The target is thioredoxin from a member of the Bacteroidota, a small protein best known for reducing disulfide bonds in other proteins. The binder is a 90-residue minibinder, and the question throughout is which side chains make it a better predicted match for this surface.

Target sequence: MKNLEETMKSSRPILIDFYASWCGPCKRMHPVIDEVEKHVGNKAKVIKIDIDTNKALATEWGIRSVPTIVIVKYGEIKFRQSGVQAASDLIKELEKWM

Starting design: PSLSEEFIAVLKRFSRAHLRRTGDPEDLIYVILKMHYRDMARGETSLEELSEADIETIESALEYAAERGSEEEKELERALMDIIERRRAQ

In silico complex, binder last:
């Protein structure tokens, strides 16, 4: 997806939350991701990607579980983990690249 | 057959029933379920080796699809949930 690729050129780390509307655990993650975004402010970018409306991207990134959290910097994946995670853990991971 | 072999067979049947109903081979539930049973069939993973995130994803997909699905999908979903329950009991 060209828009994500343009975003990945940013000098800031990017946290991506890959989710699906049919995914129960994803609903629990949305407020966690919102908390992370509020905490890091403009020092990082936080985006949510619905895999059902971004099927090609989901396939390209090999998304087989939701939610899947990815942190990218320098065009490279620095962190990837599936399942529900705590905001404090994600903030710590993002801070490594801020 | 092992629990994992049983799971693969029933998951494959569910996925095929889902595809027959939706007619959409790009449906992400179908694609994701297919990824899992193909990896297991090739020996790259197994039901026992799936992470909890993988299991919860499969459960969510099955529940969502079966709730809206054919009687075949509902029956197979119940069988798959029983297999997952037995896996968790180990």
């Amino acid at each position: 997806m060209k828009n994500l690729e343009e975003t990945m050129k940013s000098s800031r780390p990017i946290l991506i939350d890959f989710y699906a509307s049919w995914c129960g655990p994803c609903k629990r993650m949305h407020p966690v991701i919102d908390e992370v975004e509020k905490h890091v402010g403009n020092k990082a970018k936080v985006i949510k990607i619905d895999i059902d409306t971004n099927k090609a991207l989901a396939t390209e990134w090999g998304i087989r579980s939701v939610p899947t959290i990815v942190i990218v910097k320098y065009g490279e994946i620095k962190f990837r983990q599936s399942g529900v995670q705590a905001a404090s853990d994600l903030i710590k991971e993002l801070e490594k690249w801020m | 057959p092992s629990l994992s072999e049983e799971f693969i067979a029933v998951l494959k049947r569910f996925s095929r029933a889902h595809l027959r109903r939706t007619g959409d081979p790009e449906d992400l539930i179908y694609v994701i379920l297919k990824m899992h049973y193909r990896d297991m069939a090739r020996g790259e993973t197994s039901l026992e080796e799936l992470s909890e995130a993988d299991i919860e994803t499969i459960e969510s997909a099955l529940e969502y699809a079966a709730e809206r699905g054919s009687e075949e999908e509902k029956e197979l979903e119940r069988a798959l949930m029983d297999i997952i329950e037995r896996r968790r009991a180990q």

Every structure and every outcome here is computed; nothing has been measured at the bench, so whether any of these designs really binds is unknown.

In its modelled pose, the starting design lays two helices against the target. Trp22 of the target is the centre of the contact. From binder helix 2, Ile29 and Ile32 pack on it; from helix 3, Thr57, Ser60, Ala61 and Tyr64 do the same. Around that greasy core sits a ring of polar contacts. Binder Asp24, in the loop before helix 2, forms a salt bridge with target Lys55, and binder Asp39 forms one with target Arg64. The side chain of His36 hydrogen-bonds to the backbone of Arg64, and that of Thr57 to the backbone of Val66. Asp54 hydrogen-bonds to Ser65. At the edges, Leu28 packs on Ile51 and Lys55, Met35 on Arg64, Ala53 on Ser82, and Glu56 on Pro25.

Each design below changes one or two binder residues and is compared with the incumbent, the best design up to that point.

## D54E and A61S

What if two helix 3 residues each grow slightly, through the mutations D54E and A61S? The design is expected to be a far weaker binder, and the starting design remains the incumbent. Before the change, Asp54 hydrogen-bonds to target Ser65 and Ala61 packs on Trp22. Afterwards the model settles on no reliable placement, so neither new contact can be read. Glutamate keeps the negative charge but is longer, and serine brings a polar group to a greasy spot; either could disturb a close fit, and the pair cannot be separated.

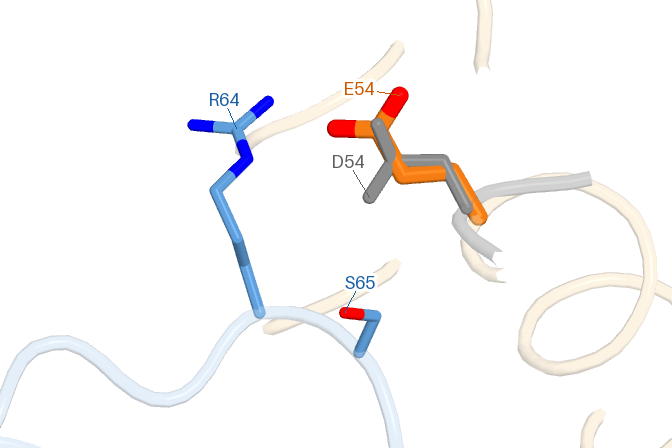
Close-up of D54E, with the old side chain in gray, the new one in orange and target residues Arg64 and Ser65 in blue. Throughout, dashed lines are the polar contacts of just the one model drawn; the text follows the consensus of the predictions, so the two can differ.

## I29M and T57E

Can the Trp22 contact take a longer side chain from each helix, with I29M on helix 2 and T57E on helix 3? This design underperforms the incumbent in silico by a wide margin, so it is not carried forward. In the incumbent, Ile29 packs on Trp22, while Thr57 packs on Trp22 and Ser65 and hydrogen-bonds to the backbone of Val66. The variant has no dependable pose to compare. Glutamate is larger than threonine and charged, which probably suits a spot beside tryptophan poorly, but I29M may share the blame.

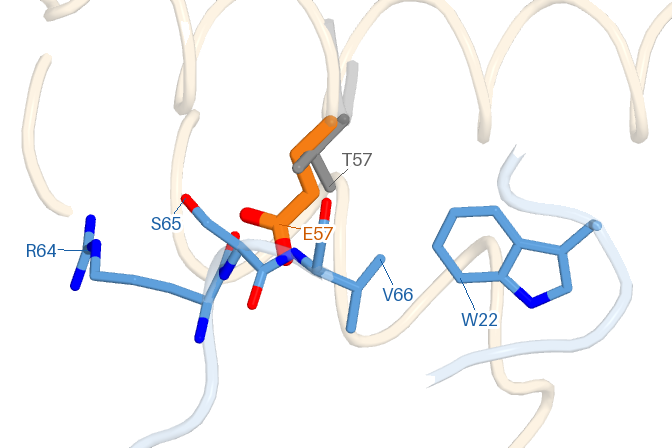
Close-up of T57E laid onto the earlier design's pose, with target residues Trp22, Arg64, Ser65 and Val66.

## D27Q

Does a loop residue at the rim matter if its charge is removed, as in D27Q? By the model, this design is less likely to bind than the incumbent, which stays in place. Asp27 makes only marginal contact with target Lys55, and Gln27 makes no lasting contact with the target at all. Aspartate is negative and lysine positive, so a weak attraction may be lost when neutral glutamine takes over. The contact is so slight that this remains a tentative reading.

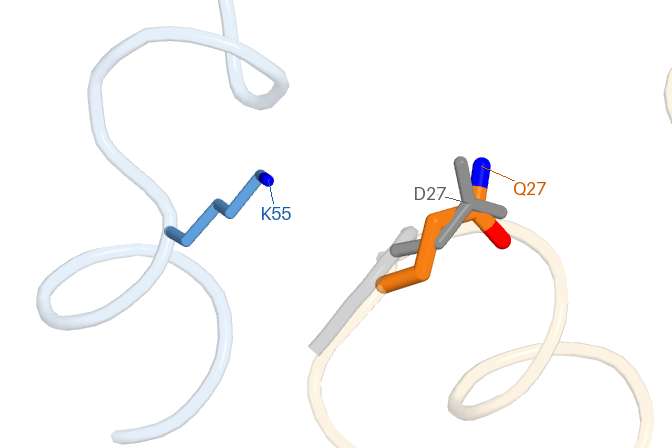
Close-up of D27Q near target residue Lys55.

## D39N and D54E

What happens when D39N on helix 2 is combined with D54E on helix 3? The result is predicted to be a much weaker binder, and the incumbent is unchanged. Asp39 starts with a salt bridge to target Arg64, and Asp54 with a hydrogen bond to Ser65. The mutated design gives no trustworthy pose, so the fate of both contacts is unclear. Asparagine is close to aspartate in size but has no charge, so it cannot form that salt bridge; glutamate keeps its charge but reaches further. The outcome belongs to the pair, not to either change alone.

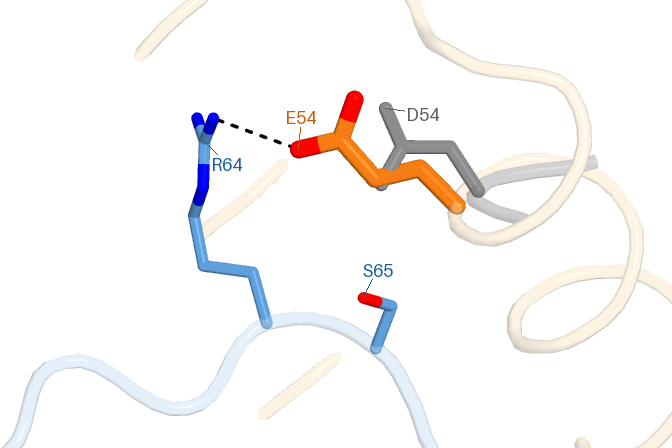
Close-up of D54E in the design that also carries D39N, with target residues Arg64 and Ser65.

## E26W

Could a large aromatic side chain find something to hold at the edge of the interface, through E26W in the loop? The model expects a weaker binder, and the incumbent stays. Glu26 only grazes target Lys55, and Trp26 does no more than that. The swap therefore adds bulk without adding a real contact, and it removes a negative charge near a positive lysine. That lost charge may explain part of the drop, though the contacts alone say little.

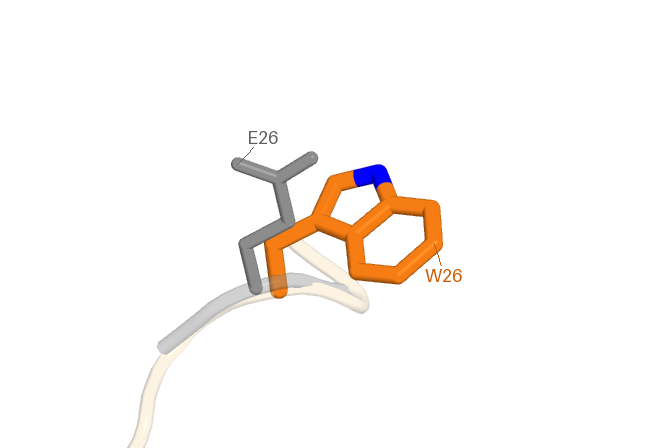
Close-up of E26W, where no target residue is close enough to be drawn.

## D39F and Y64H

Can aromatic packing replace a charge at position 39 while a different ring takes over at 64, with D39F and Y64H? In silico the design falls far short of the incumbent, which is kept. Phe39 does pack on target Arg64, but the salt bridge made by Asp39 is gone. His64 still packs on Trp22, as Tyr64 does, with a smaller and more polar ring. The contacts persist in a changed form, so their quality may matter more than their presence, but which mutation costs more is unknown.

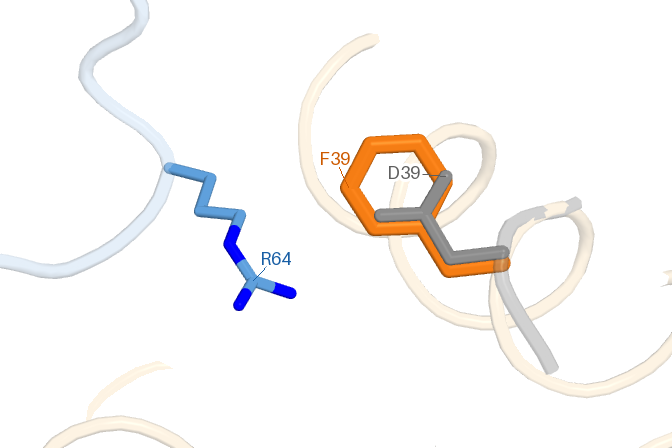
Close-up of D39F against target residue Arg64.

## D39N

What does D39N do on its own? It is expected to make a far weaker binder, and the incumbent holds. Asp39 pairs with target Arg64 through a salt bridge, and neutral Asn39 cannot. Here one mutation is isolated, so the fall belongs to it. Losing the charge is a natural suspect, but with no confident placement for the variant, the contacts do not show whether that loss accounts for all of it.

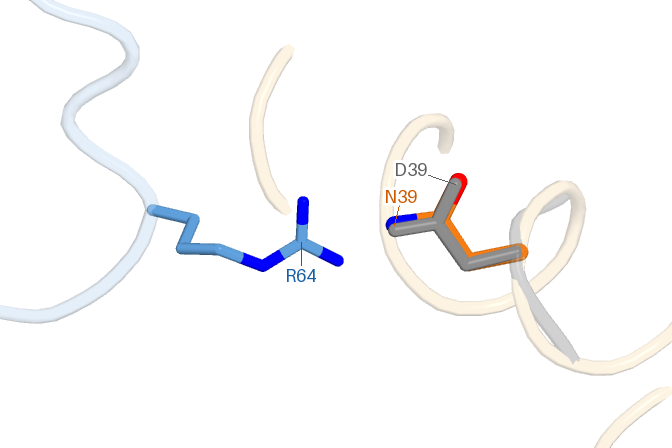
Close-up of D39N laid onto the earlier design's pose, with target residue Arg64.

## V10A and M35A

What if two greasy side chains are trimmed to alanine, V10A on helix 1 and M35A on helix 2? The design outperforms the incumbent in silico and becomes the new incumbent. Position 10 has no steady contact with the target before or after. Position 35 packs on target Arg64 in both versions, with alanine offering much less surface than methionine. The contacts therefore do not explain the gain. The smaller side chains may ease the binder's own packing, but the two mutations are not separated.

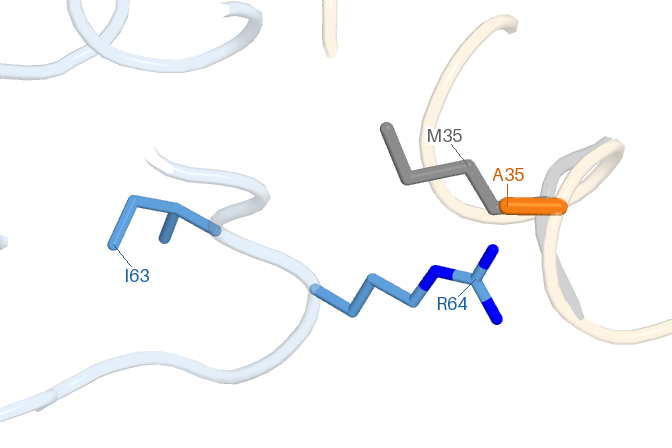
Close-up of M35A, with target residues Ile63 and Arg64.

## A35M and A41S

Starting from that new incumbent, does it matter if methionine returns at position 35, with A35M, alongside A41S on the same helix? The predicted result is about level, so the incumbent stays. Met35 packs on target Arg64 just as Ala35 does, and position 41 has no steady target contact in either form. Position 35 appears to accept a small or a long, flexible side chain in this setting. That also leaves open how much M35A contributed to the previous result.

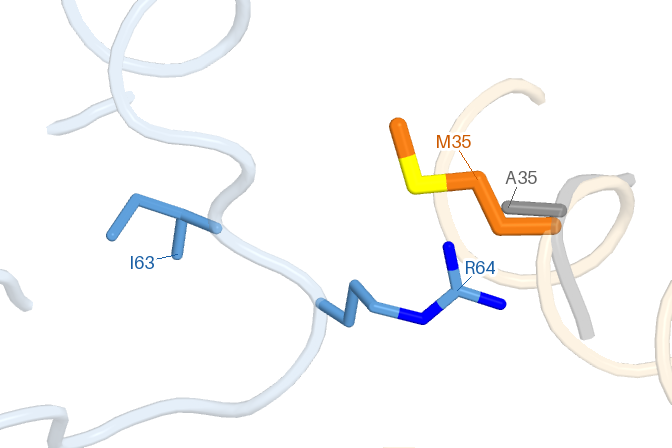
Close-up of A35M, with target residues Ile63 and Arg64.

## I29L and D39N

Can one greasy residue stand in for another at Trp22, with I29L, while D39N is also present? By the model, this design is far less likely to bind, and the incumbent remains. Ile29 packs on target Trp22 and Asp39 holds its salt bridge with Arg64; the variant has no reliable pose in which to trace either. D39N alone already gave a large predicted drop in the earlier background, so it could be enough here. Whether leucine suits position 29 stays unanswered.

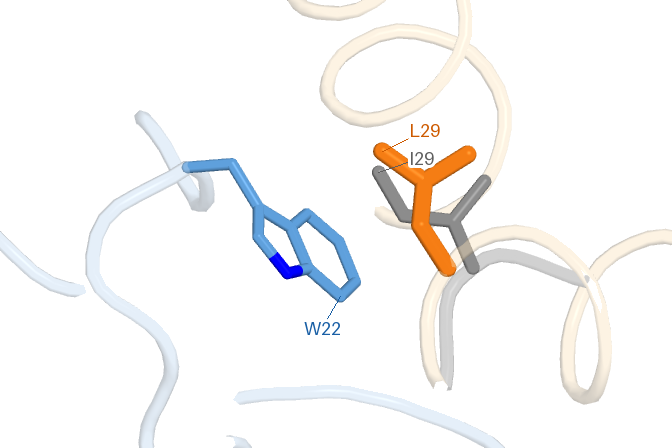
Close-up of I29L beside target residue Trp22.

## E26D and Y64V

Does position 64 need its aromatic ring, or will a smaller greasy residue do, as in Y64V paired with E26D? The design is expected to be a much weaker binder, and it is set aside. Asp26 keeps the negative charge and the same faint touch on target Lys55. Val64 still packs on Trp22, but without tyrosine's broad ring, and Ile32 loses its packing on Arg64. The smaller surface offered to Trp22 is a likely factor, though E26D came along with it.

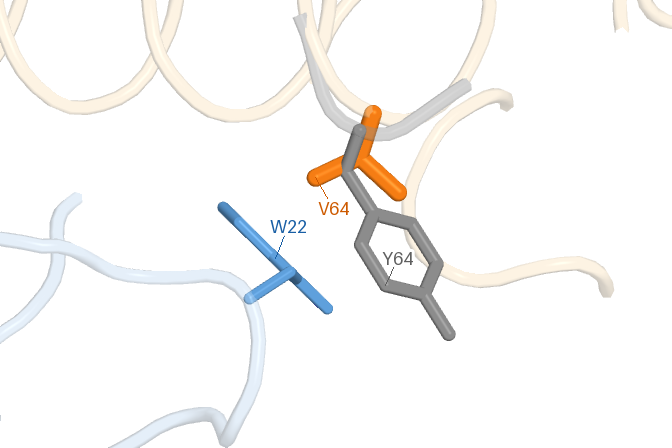
Close-up of Y64V beside target residue Trp22.

## A35F and A53L

Is there room for more bulk at two alanines, with A35F on helix 2 and A53L on helix 3? The design does far worse than the incumbent in silico, and the incumbent stays. Ala35 packs on target Arg64 and Ala53 on Ser82, but the variant yields no pose firm enough to show what replaces them. Both new side chains are much larger, so crowding is a reasonable guess. Which one causes it cannot be told from this pair.

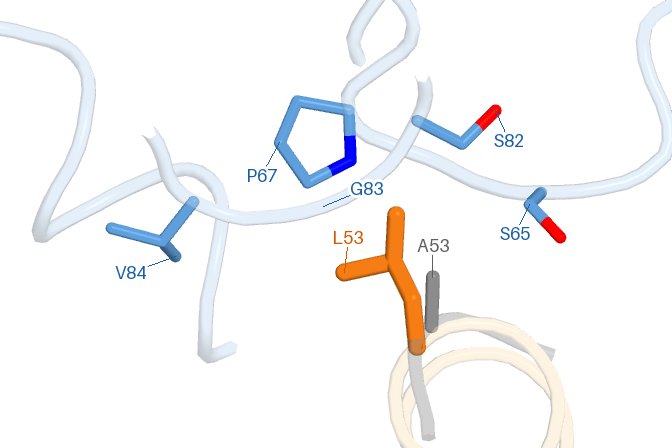
Close-up of A53L laid onto the earlier design's pose, with target residues Ser65, Pro67, Ser82, Gly83 and Val84.

## A61V

How much space is there at position 61, if A61V adds just a little greasy bulk? Very little, it seems: this design is predicted to bind far more weakly, and the incumbent is retained. Ala61 packs on target Trp22, while the placement of Val61 is too uncertain to interpret. Valine is as greasy as alanine but bulkier, so size, rather than polarity, is the likelier problem.

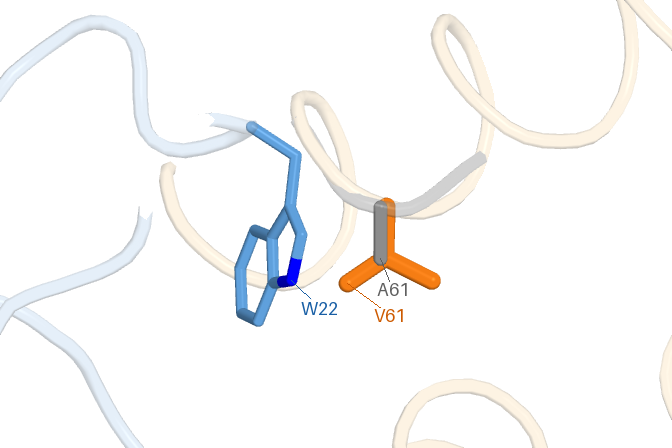
Close-up of A61V beside target residue Trp22.

## L28M

What does a straighter, more flexible side chain do at the start of helix 2, through L28M? The model expects a stronger binder, and this design becomes the incumbent. Leu28 packs on target Ile51 and Lys55; Met28 keeps both and also packs on Ala58. The mutation stands alone, so the gain is its own. The added greasy contact may contribute, though that is an inference.

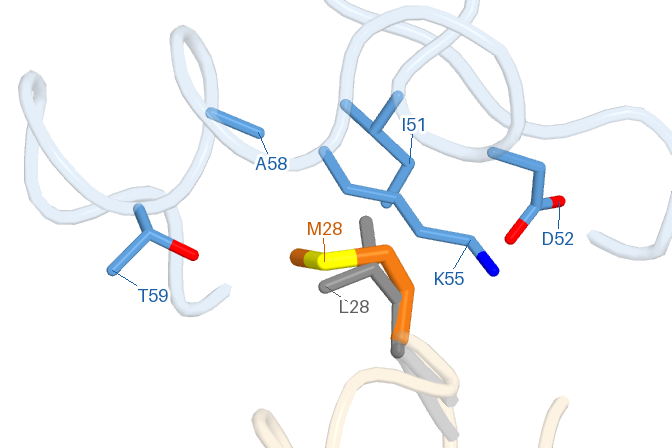
Close-up of L28M, with target residues Ile51, Asp52, Lys55, Ala58 and Thr59.

## D24N

Is the salt bridge at the loop essential, or can D24N remove it? The design comes out roughly even with the incumbent, which is kept. Asp24 pairs with target Lys55, whereas neutral Asn24 has no steady contact, and Met28 also stops packing on Ala58. Neither loss shifts the prediction noticeably. This salt bridge may lie at a rim where it adds little.

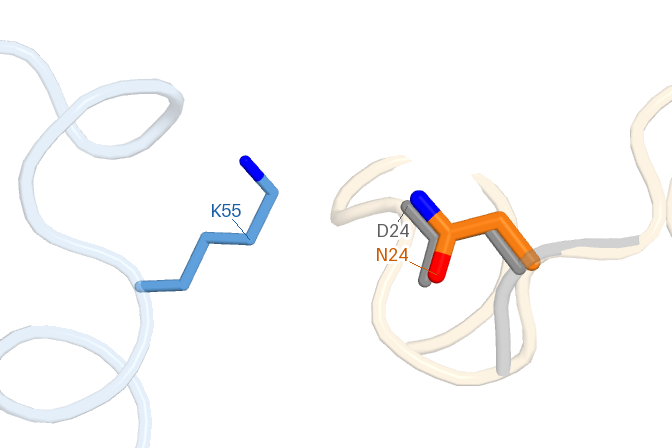
Close-up of D24N near target residue Lys55.

## D39S and D54H

Can both helix 3 and helix 2 give up an acidic residue at once, with D39S and D54H? The prediction is essentially unchanged, so the incumbent stays. Ser39 has no steady target contact in place of the salt bridge to Arg64, and His54 packs on Ser82 instead of hydrogen-bonding to Ser65. Other contacts move too. Ile32 gains packing on Ser65 and Val66, and Ala53 shifts from Ser82 to Val84, while His36 loses its hydrogen bond to the backbone of Arg64 and Thr57 its packing on Trp22. The new greasy contacts may offset the lost polar ones.

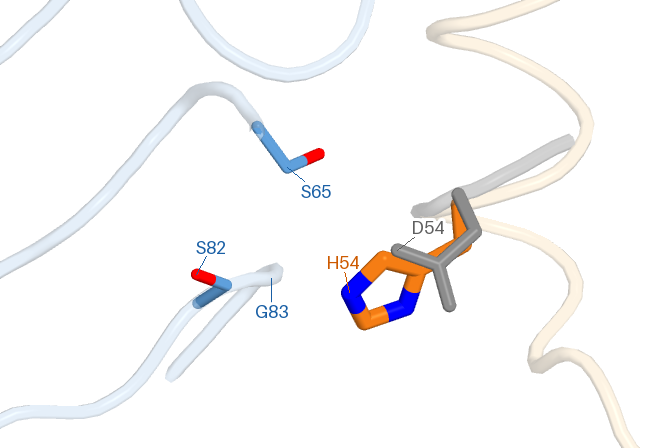
Close-up of D54H, with the old binder laid onto the new pose and target residues Ser65, Ser82 and Gly83.

## The final design

The best design overall is the one that carries V10A, M35A and L28M. It is expected to be a far stronger binder than the starting design, and its modelled interface is confident.

Final design: PSLSEEFIAALKRFSRAHLRRTGDPEDMIYVILKAHYRDMARGETSLEELSEADIETIESALEYAAERGSEEEKELERALMDIIERRRAQ

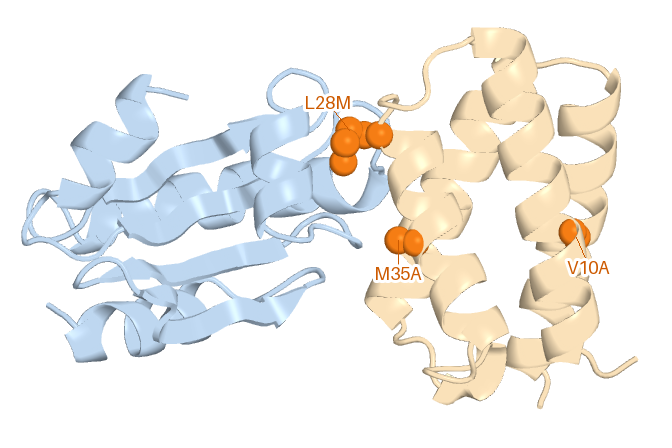
The whole final complex, with the target in pale blue, the binder in pale orange and the side chains that differ from the start as orange spheres.

## What this target wants from a binder

The predictions favor a greasy, closely fitted centre around target Trp22. Ile29, Ile32, Thr57, Ser60, Ala61 and Tyr64 carry it. Position 61 favors something as small as alanine, since valine alone brings a large predicted loss. Position 64 seems to favor tyrosine's broad ring, as histidine and valine both appear in much weaker designs, though always with a partner mutation. Keeping Ile29 and Thr57 is the cautious choice, because their replacements were never tested alone.

At position 28, an unbranched greasy side chain is favored: methionine beats leucine against Ile51 and Lys55. Position 35 accepts alanine or methionine beside Arg64, while phenylalanine appears only in a failed pairing with A53L.

The charges need a subtler reading. Target Lys55 and Arg64 are positive, so acidic partners make sense, yet the predicted value of each differs. Asp24 can become asparagine at little cost, while D27Q and E26W both weaken the prediction. Asp39 is the safer choice opposite Arg64, because D39N alone is costly, but D39S with D54H holds level in a later background. A salt bridge there is therefore helpful at most, not strictly required. At position 54, aspartate is the safe option; glutamate appears only in much weaker pairs, and histidine is tolerated alongside D39S.

What the predictions advise against is extra bulk at Ala61, probably also a charge at Thr57, and trading Asp39 for asparagine.